# A nanobody against the strands and loops of a cupredoxin-like domain

The surface covered by this nanobody was a patch of β-strands and adjoining loops on an EfeO-type cupredoxin-like domain-containing protein from Burkholderiales. It combined a nonpolar run of valine, proline and methionine with charged lysine and glutamate side chains. All structures and effects described here were computed rather than measured, and real binding may differ.

Target sequence: MAAVLALGLYVSQAVAQESPVVSIKEFMFVPMSTTIKAGSTVTWKNLDDEAHSIIAEGGLFRSDALDQNGTFSFRFDKPGVYKVVCGLHPNMKETITVE

Starting nanobody: QVQLVESGGGLVQAGGSLRLSCAASGNILSVYLMGWYRQTPGSQRELVATIYIDRGTGAGNTNYVDSVKGRFTISGDNAKNTVYLQMSSLKPEDTAVYYCNLFQVDTVLGKEYDYWGQGTQVTVSS

Modelled complex:
């Protein structure tokens, strides 16, 4: 009689991706320009009391409204230049450059 | 470690003007916000004005609280890591301690850093 333990849970390949954070503070993206390699994920964090949202012009993505400390993440797989705005405050703009 | 040195506060009559300065030194990243907040006794510190600084491009996007729009102007001197608050048409309601702030993010670590000056008193007499 042999008890077989299934230990199949140890296979993880850490995919090393840069995960830059863009803060929203005082109605500004900080930084307003971010360059990443394709396959990287950007995380936005709202530090304002005011709600903000994260929208790619052209429709690639749209977050829900983020309350204070709310976050939104998106993985950019395709090289290009992406203009990102707050849907609630259209003059808030940034650029994500994917290489 | 960032240090902020404020100057320019004082006593002024209503309708008058003052210019505040804040010089930043230390481990300042390439992109940061600087700004001014103010506080009266018994109240929370409130935003007055902020300016976005990119040391490479000198970009200067600004934001103001509504009560100071048209009267206060924030500006920066990127060569000196210094920001100014030009205050005009001052009212007794502008009386407060004014604090300089520098905010920056290490985007790799995802860590936020807030630095504050010691505060400078502005008193507007009627």
């Amino acid at each position: 009689m042999a008890a077989v333990l299934a230990l199949g849970l140890y296979v993880s390949q850490a995919v090393a991706q840069e995960s830059p954070v863009v803060s929203i503070k005082e109605f500004m993206f900080v930084p307003m320009s971010t360059t990443i390699k394709a396959g990287s994920t950007v995380t936005w964090k709202n530090l304002d009391d005011e709600a903000h949202s994260i929208i790619a012009e052209g429709g690639l993505f749209r977050s829900d409204a983020l309350d204070q400390n709310g976050t939104f993440s998106f993985r950019f797989d395709k090289p290009g230049v992406y203009k990102v705005v707050c849907g609630l405050h259209p003059n808030m703009k940034e650029t994500i450059t994917v290489e | 470690q960032v240090q902020l040195v404020e100057s320019g506060g004082g006593l002024v009559q209503a309708g008058g003007s003052l210019r505040l300065s804040c010089a930043a030194s230390g481990n300042i990243l390439s992109v940061y916000l600087m700004g001014w907040y103010r506080q009266t006794p018994g109240s929370q510190r409130e935003l007055v004005a902020t300016i976005y600084i990119d040391r490479g491009t000198g970009a200067g996007n600004t934001n103001y609280v509504d009560s100071v729009k048209g009267r206060f102007t924030i500006s920066g001197d990127n060569a000196k890591n210094t920001v100014y608050l030009q205050m005009s048409s001052l009212k007794p309601e502008d009386t407060a301690v004014y604090y300089c702030n520098l905010f920056q993010v290490d985007t790799v670590l995802g860590k936020e850093y807030d630095y504050w000056g010691q505060g400078t008193q502005v008193t507007v007499s009627s």

Numbering runs sequentially along each chain and follows no antibody scheme. Each step mutated the reference, meaning the best design up to that point.

## The CDR1 and CDR3 contacts around target Lys25 and Val30

The L33S variant looked like a far worse binder than the starting design in the prediction. Leu33, in CDR1, had rested against target Lys25 and Val30, and the variant could not be placed reliably. Serine was probably too small and polar to cover the valine and the lysine's hydrocarbon stem.

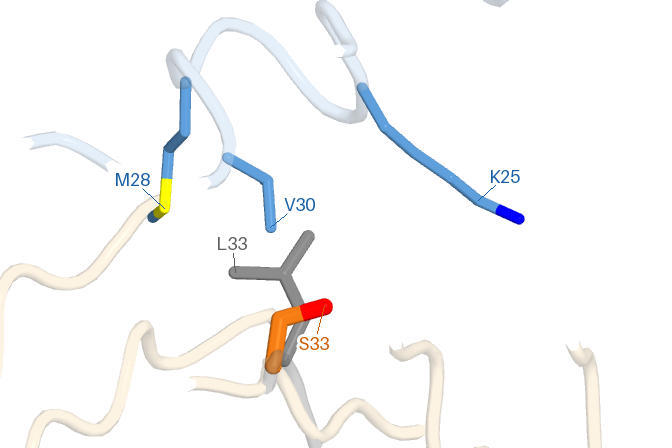
L33S overlaid on the reference pose, with the old side chain gray, the new one orange, and target Lys25, Met28 and Val30 blue. Only one of the repeated predictions is pictured each time, with dashes for its possible hydrogen bonds; the text goes by what most predictions agree on, which may be fewer bonds.

With V31D/L33Q/F103L applied, predicted binding fell sharply. Binder Val31 had touched target Pro31, while Phe103 in CDR3 had spanned target Ser23, Lys25, Val30 and Leu47. No dependable pose emerged. Making nonpolar contacts polar and removing an aromatic ring could each have contributed.

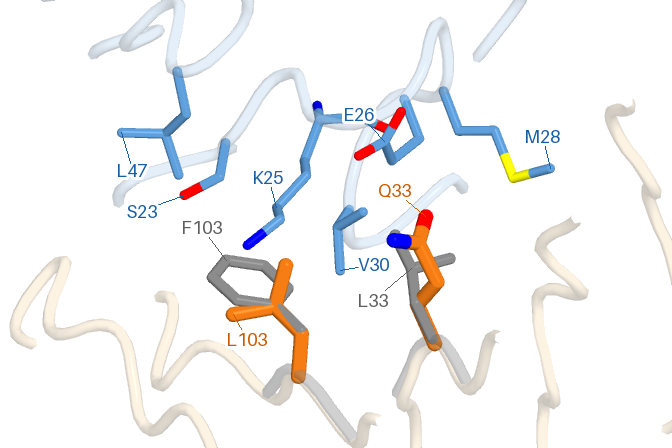
F103L and L33Q overlaid on the reference pose near target Ser23, Lys25, Val30 and Leu47.

The expectation for V31A/L33V/G110N was much weaker binding. The binder's side chains facing target Pro31, Lys25 and Val30 became shorter, and Gly110, which had only grazed target Val21, gained a side chain. The pose was uncertain, so lost nonpolar reach was only one possible cause.

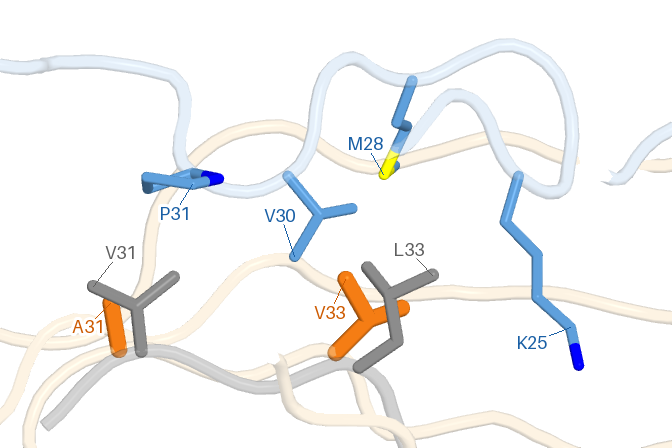
L33V and V31A beside target Lys25, Met28, Val30 and Pro31.

F103L/T107A/D114G made the modelled nanobody bind far worse, with no settled pose. Besides trimming Phe103, it removed the salt bridge from binder Asp114 to target Lys25. Binder Thr107 had leaned on target Pro31 and shared a backbone hydrogen bond with target Val21, a bond that alanine could in principle keep.

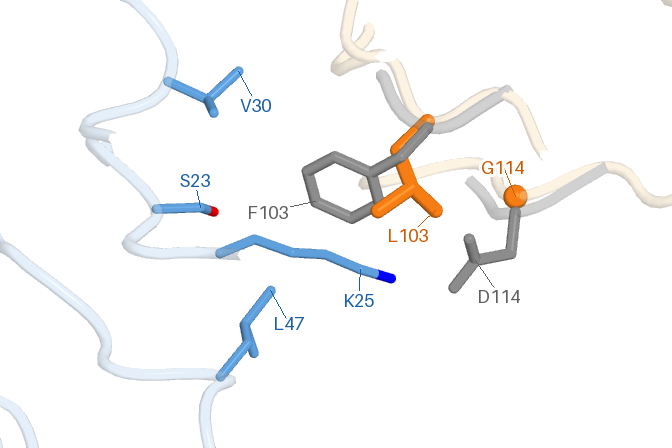
F103L and D114G overlaid on the reference pose near target Ser23, Lys25, Val30 and Leu47.

## The target segment from Lys25 to Met32

The Y52W variant came out as a far poorer predicted binder. Tyr52, in CDR2, had lain against target Pro31 and Met32 and hydrogen-bonded to the Met32 backbone. The variant had no trustworthy pose. Tryptophan can donate a hydrogen bond too, but its bulkier ring probably could not present the donor in the same place.

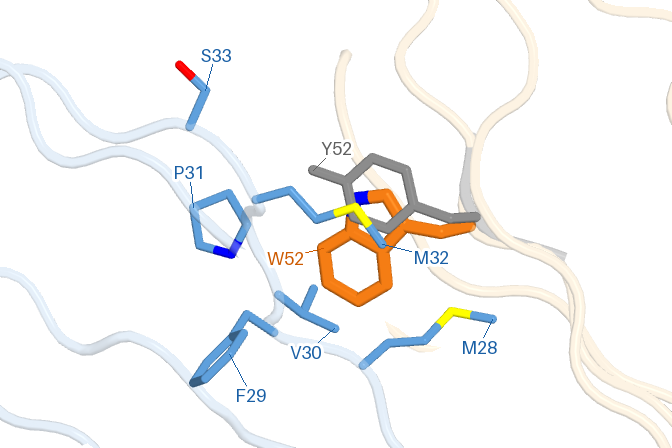
Y52W overlaid on the reference pose along target Met28 to Ser33.

When L33F was introduced, computed binding dropped steeply. No reliable arrangement replaced leucine's fit against target Lys25 and Val30. Since both small, polar serine and large, nonpolar phenylalanine fared badly, this site seemed to select for size and shape as well as hydrophobicity.

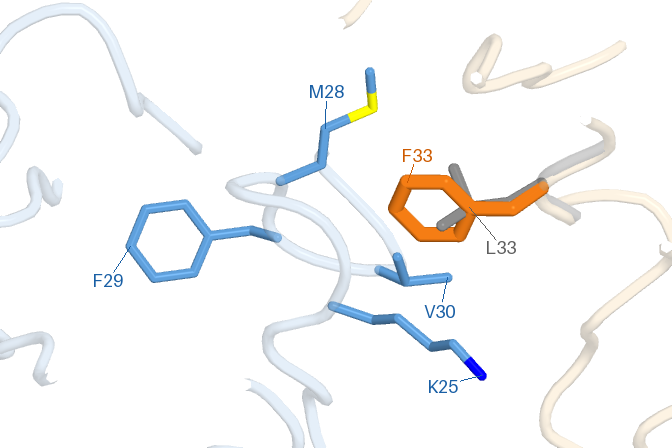
L33F overlaid on the reference pose near target Lys25, Met28, Phe29 and Val30.

T50L was predicted to strengthen binding greatly, and this variant became the reference. Like the threonine before it, Leu50 in CDR2 sat against target Glu26, while the binder's own Leu47 lost its contact with that glutamate. The contacts alone did not explain the gain. Leucine may have better covered the methylene groups of Glu26, a residue also held by hydrogen bonds from binder Tyr37 and Asn63.

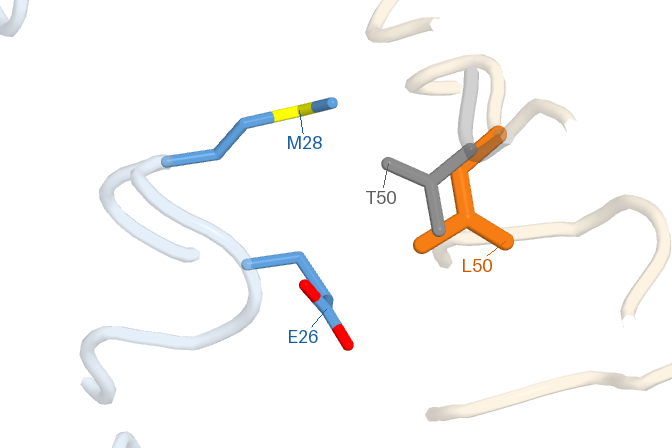
T50L beside target Glu26 and Met28.

On the new reference, Y52F made the nanobody bind far worse in the prediction and left its placement uncertain. Phenylalanine kept the ring that had met target Pro31 and Met32 but lacked the hydroxyl. This pointed to the hydrogen bond with the Met32 backbone as an important part of tyrosine's role.

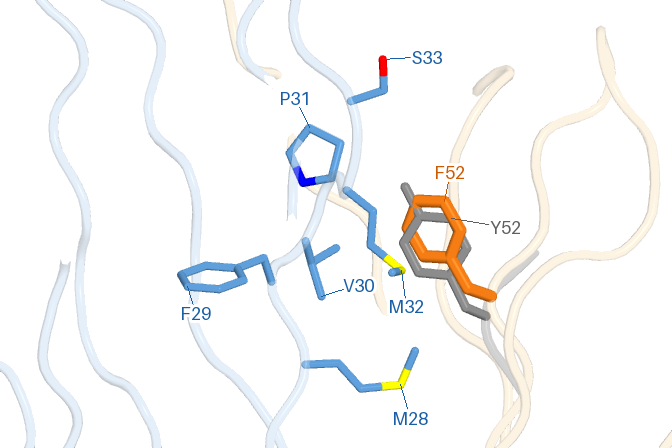
Y52F beside target Met28 to Ser33.

The V31T/F103L/D114S variant looked much weaker than the reference when modelled, and no clear pose formed. It put a hydroxyl by target Pro31, removed the ring over target Lys25, Val30 and Leu47, and gave up the salt bridge to Lys25. Their separate costs could not be told apart.

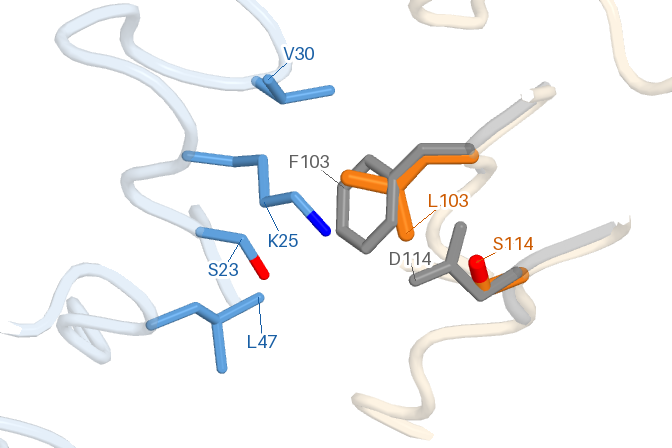
F103L and D114S overlaid on the reference pose near target Ser23, Lys25, Val30 and Leu47.

With L33F/L50T/G110A, expected binding went far down and the pose became unreliable. This step repeated the unfavorable phenylalanine by target Lys25 and Val30 and withdrew the favorable leucine from target Glu26. Either might have sufficed, so little could be learned about the alanine near target Val21.

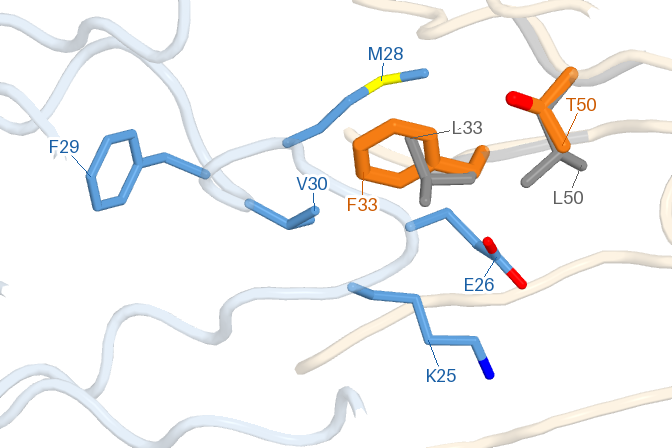
L33F and L50T overlaid on the reference pose near target Lys25, Glu26, Met28 and Val30.

The prediction for Y52Q was roughly unchanged binding, and the reference kept its tyrosine. Gln52 preserved the contacts with target Pro31 and Met32, including the hydrogen bond to the Met32 backbone, while also touching Val30 and bonding to the backbone of Phe29. Binder Leu33, Leu50 and Asn61 picked up target Met28, and binder Phe103 lost target Val30.

The added contacts brought no net gain. Still, an aromatic ring appeared dispensable here if a suitably shaped polar side chain could reach the target backbone.

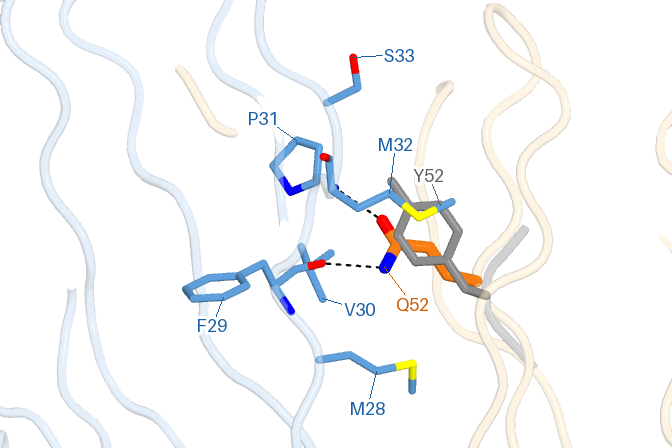
Y52Q beside target Phe29, Val30, Pro31 and Met32.

## CDR2 and the CDR3 edge near target Val21 and Lys45

Y52S/T107R/E112Y left the nanobody a far worse predicted binder, without a credible pose. Serine shortened the reach toward target Met32, and arginine added bulk and charge near target Pro31. Binder Glu112 had touched target Lys45 and Leu47 and formed a salt bridge with the lysine, which neutral tyrosine could not replace. Any of these could have mattered.

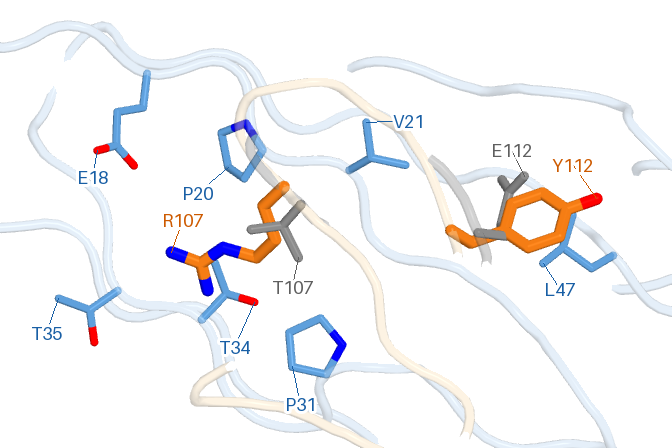
T107R and E112Y with target Glu18, Pro20, Val21, Pro31, Thr34 and Leu47.

The L50D/F103G/V105I variant looked far weaker in the computation, and its position on the target was unresolved. Aspartate plausibly repelled target Glu26, while glycine removed the side chain covering target Lys25, Val30 and Leu47. Binder Val105 had only brushed target Val21, Ser23 and Val30, and the effect of enlarging it could not be isolated.

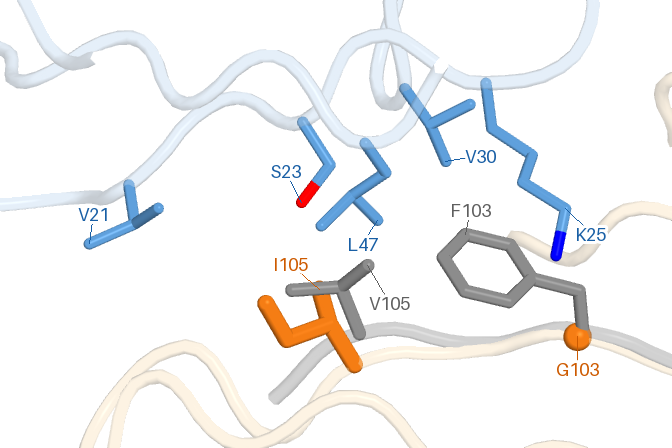
V105I and F103G overlaid on the reference pose near target Val21, Ser23, Lys25, Val30 and Leu47.

Applying S30N/L50T/V108T lowered predicted binding by a wide margin. Binder positions 30 and 108 had no lasting contact with the target before or after, and Thr50 still met target Glu26. Losing Leu50 was the likeliest cause, given the large gain from T50L alone, although indirect effects of the other mutations remained possible.

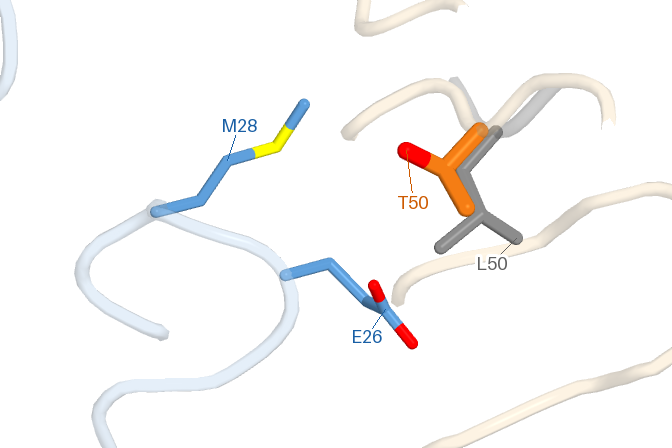
L50T beside target Glu26 and Met28.

L29A/T107Q/V108R was expected to strengthen binding, and all three mutations joined Leu50 in the reference. Gln107 kept threonine's backbone hydrogen bond with target Val21 and its contact with target Pro31. Its longer side chain also lay against target Pro20 and Val21 and hydrogen-bonded to target Thr34 and the Val21 backbone.

Binder Arg108 reached target Glu18, whereas valine had had no steady partner. Their opposite charges may have helped, though no salt bridge appeared. Binder position 29 stayed out of regular contact. The wider CDR3 footprint was a reasonable explanation, but no mutation was tested alone.

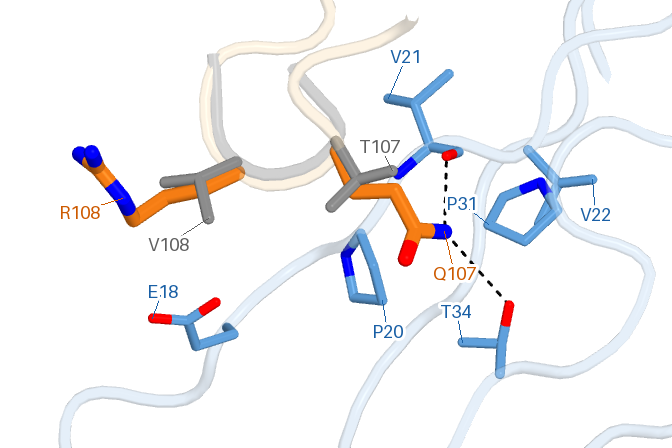
T107Q and V108R with target Glu18, Pro20, Val21, Pro31 and Thr34.

Y52S made this reference bind far worse in the model. Ser52 still touched target Met32 but lost the hydrogen bond to its backbone and the contact with target Pro31. Elsewhere, binder Leu33 left target Lys25 and binder Asn63 lost its bond to the target Glu26 backbone, while binder Val105 settled against target Val30. Serine's hydroxyl apparently sat on too short a side chain to do what tyrosine and glutamine had done.

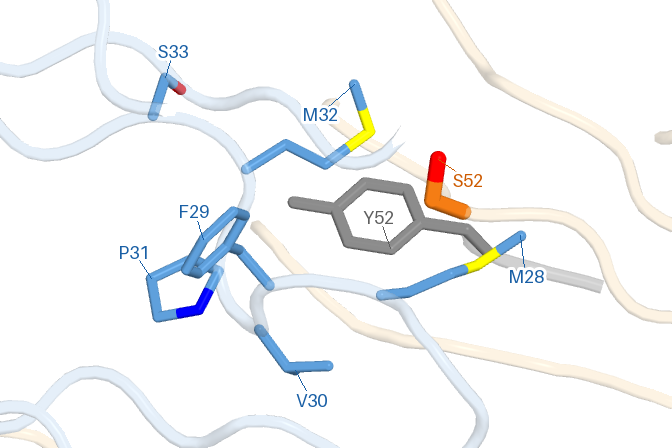
Y52S beside target Met28 to Ser33.

The Q107P variant looked like a far worse binder than the reference in the prediction. Glutamine's hydrogen bonds to target Val21 and Thr34 disappeared, and proline only skimmed target Ser19, Pro20 and Val21. Proline lacks a backbone NH and restricts loop shape, which probably prevented the backbone pairing that both threonine and glutamine had allowed.

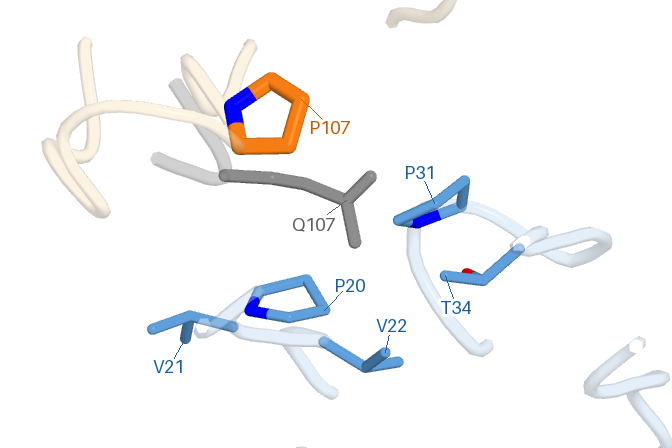
Q107P beside target Pro20, Val21, Val22, Pro31 and Thr34.

## The interface as a whole

The best design carried L29A/T50L/T107Q/V108R. It was predicted to bind far better than the starting nanobody, and its interface was modelled with confidence.

Final nanobody: QVQLVESGGGLVQAGGSLRLSCAASGNIASVYLMGWYRQTPGSQRELVALIYIDRGTGAGNTNYVDSVKGRFTISGDNAKNTVYLQMSSLKPEDTAVYYCNLFQVDQRLGKEYDYWGQGTQVTVSS

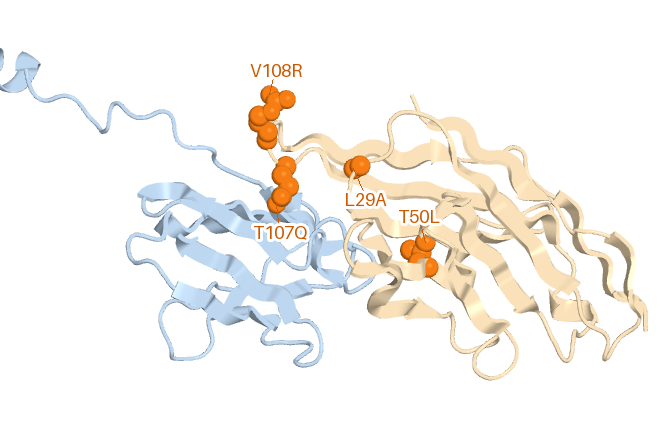
The final complex, with the target pale blue, the binder pale orange and the side chains that differ from the start as orange spheres.

The predictions favored medium-sized nonpolar side chains around target Lys25, Glu26 and Val30, specifically leucine at binder positions 33 and 50. At position 52 they favored tyrosine or glutamine, each able to lie along target Pro31 and hydrogen-bond to the Met32 backbone. In CDR3 they favored backbone pairing between position 107 and target Val21, with Gln107 and Arg108, introduced alongside Ala29, extending toward target Thr34 and Glu18.

The best design also retained the binder's nonpolar Val31, aromatic Phe103, and acidic Glu112 and Asp114 opposite target Lys45 and Lys25. These were changed only in combinations, so their individual importance was less certain, and the hydrogen bonds from binder Tyr37 and Asn63 to target Glu26 were never probed by mutating those residues. The clearest choices to avoid, by prediction, were serine or phenylalanine at binder position 33, threonine at 50, phenylalanine, tryptophan or serine at 52, and proline at 107.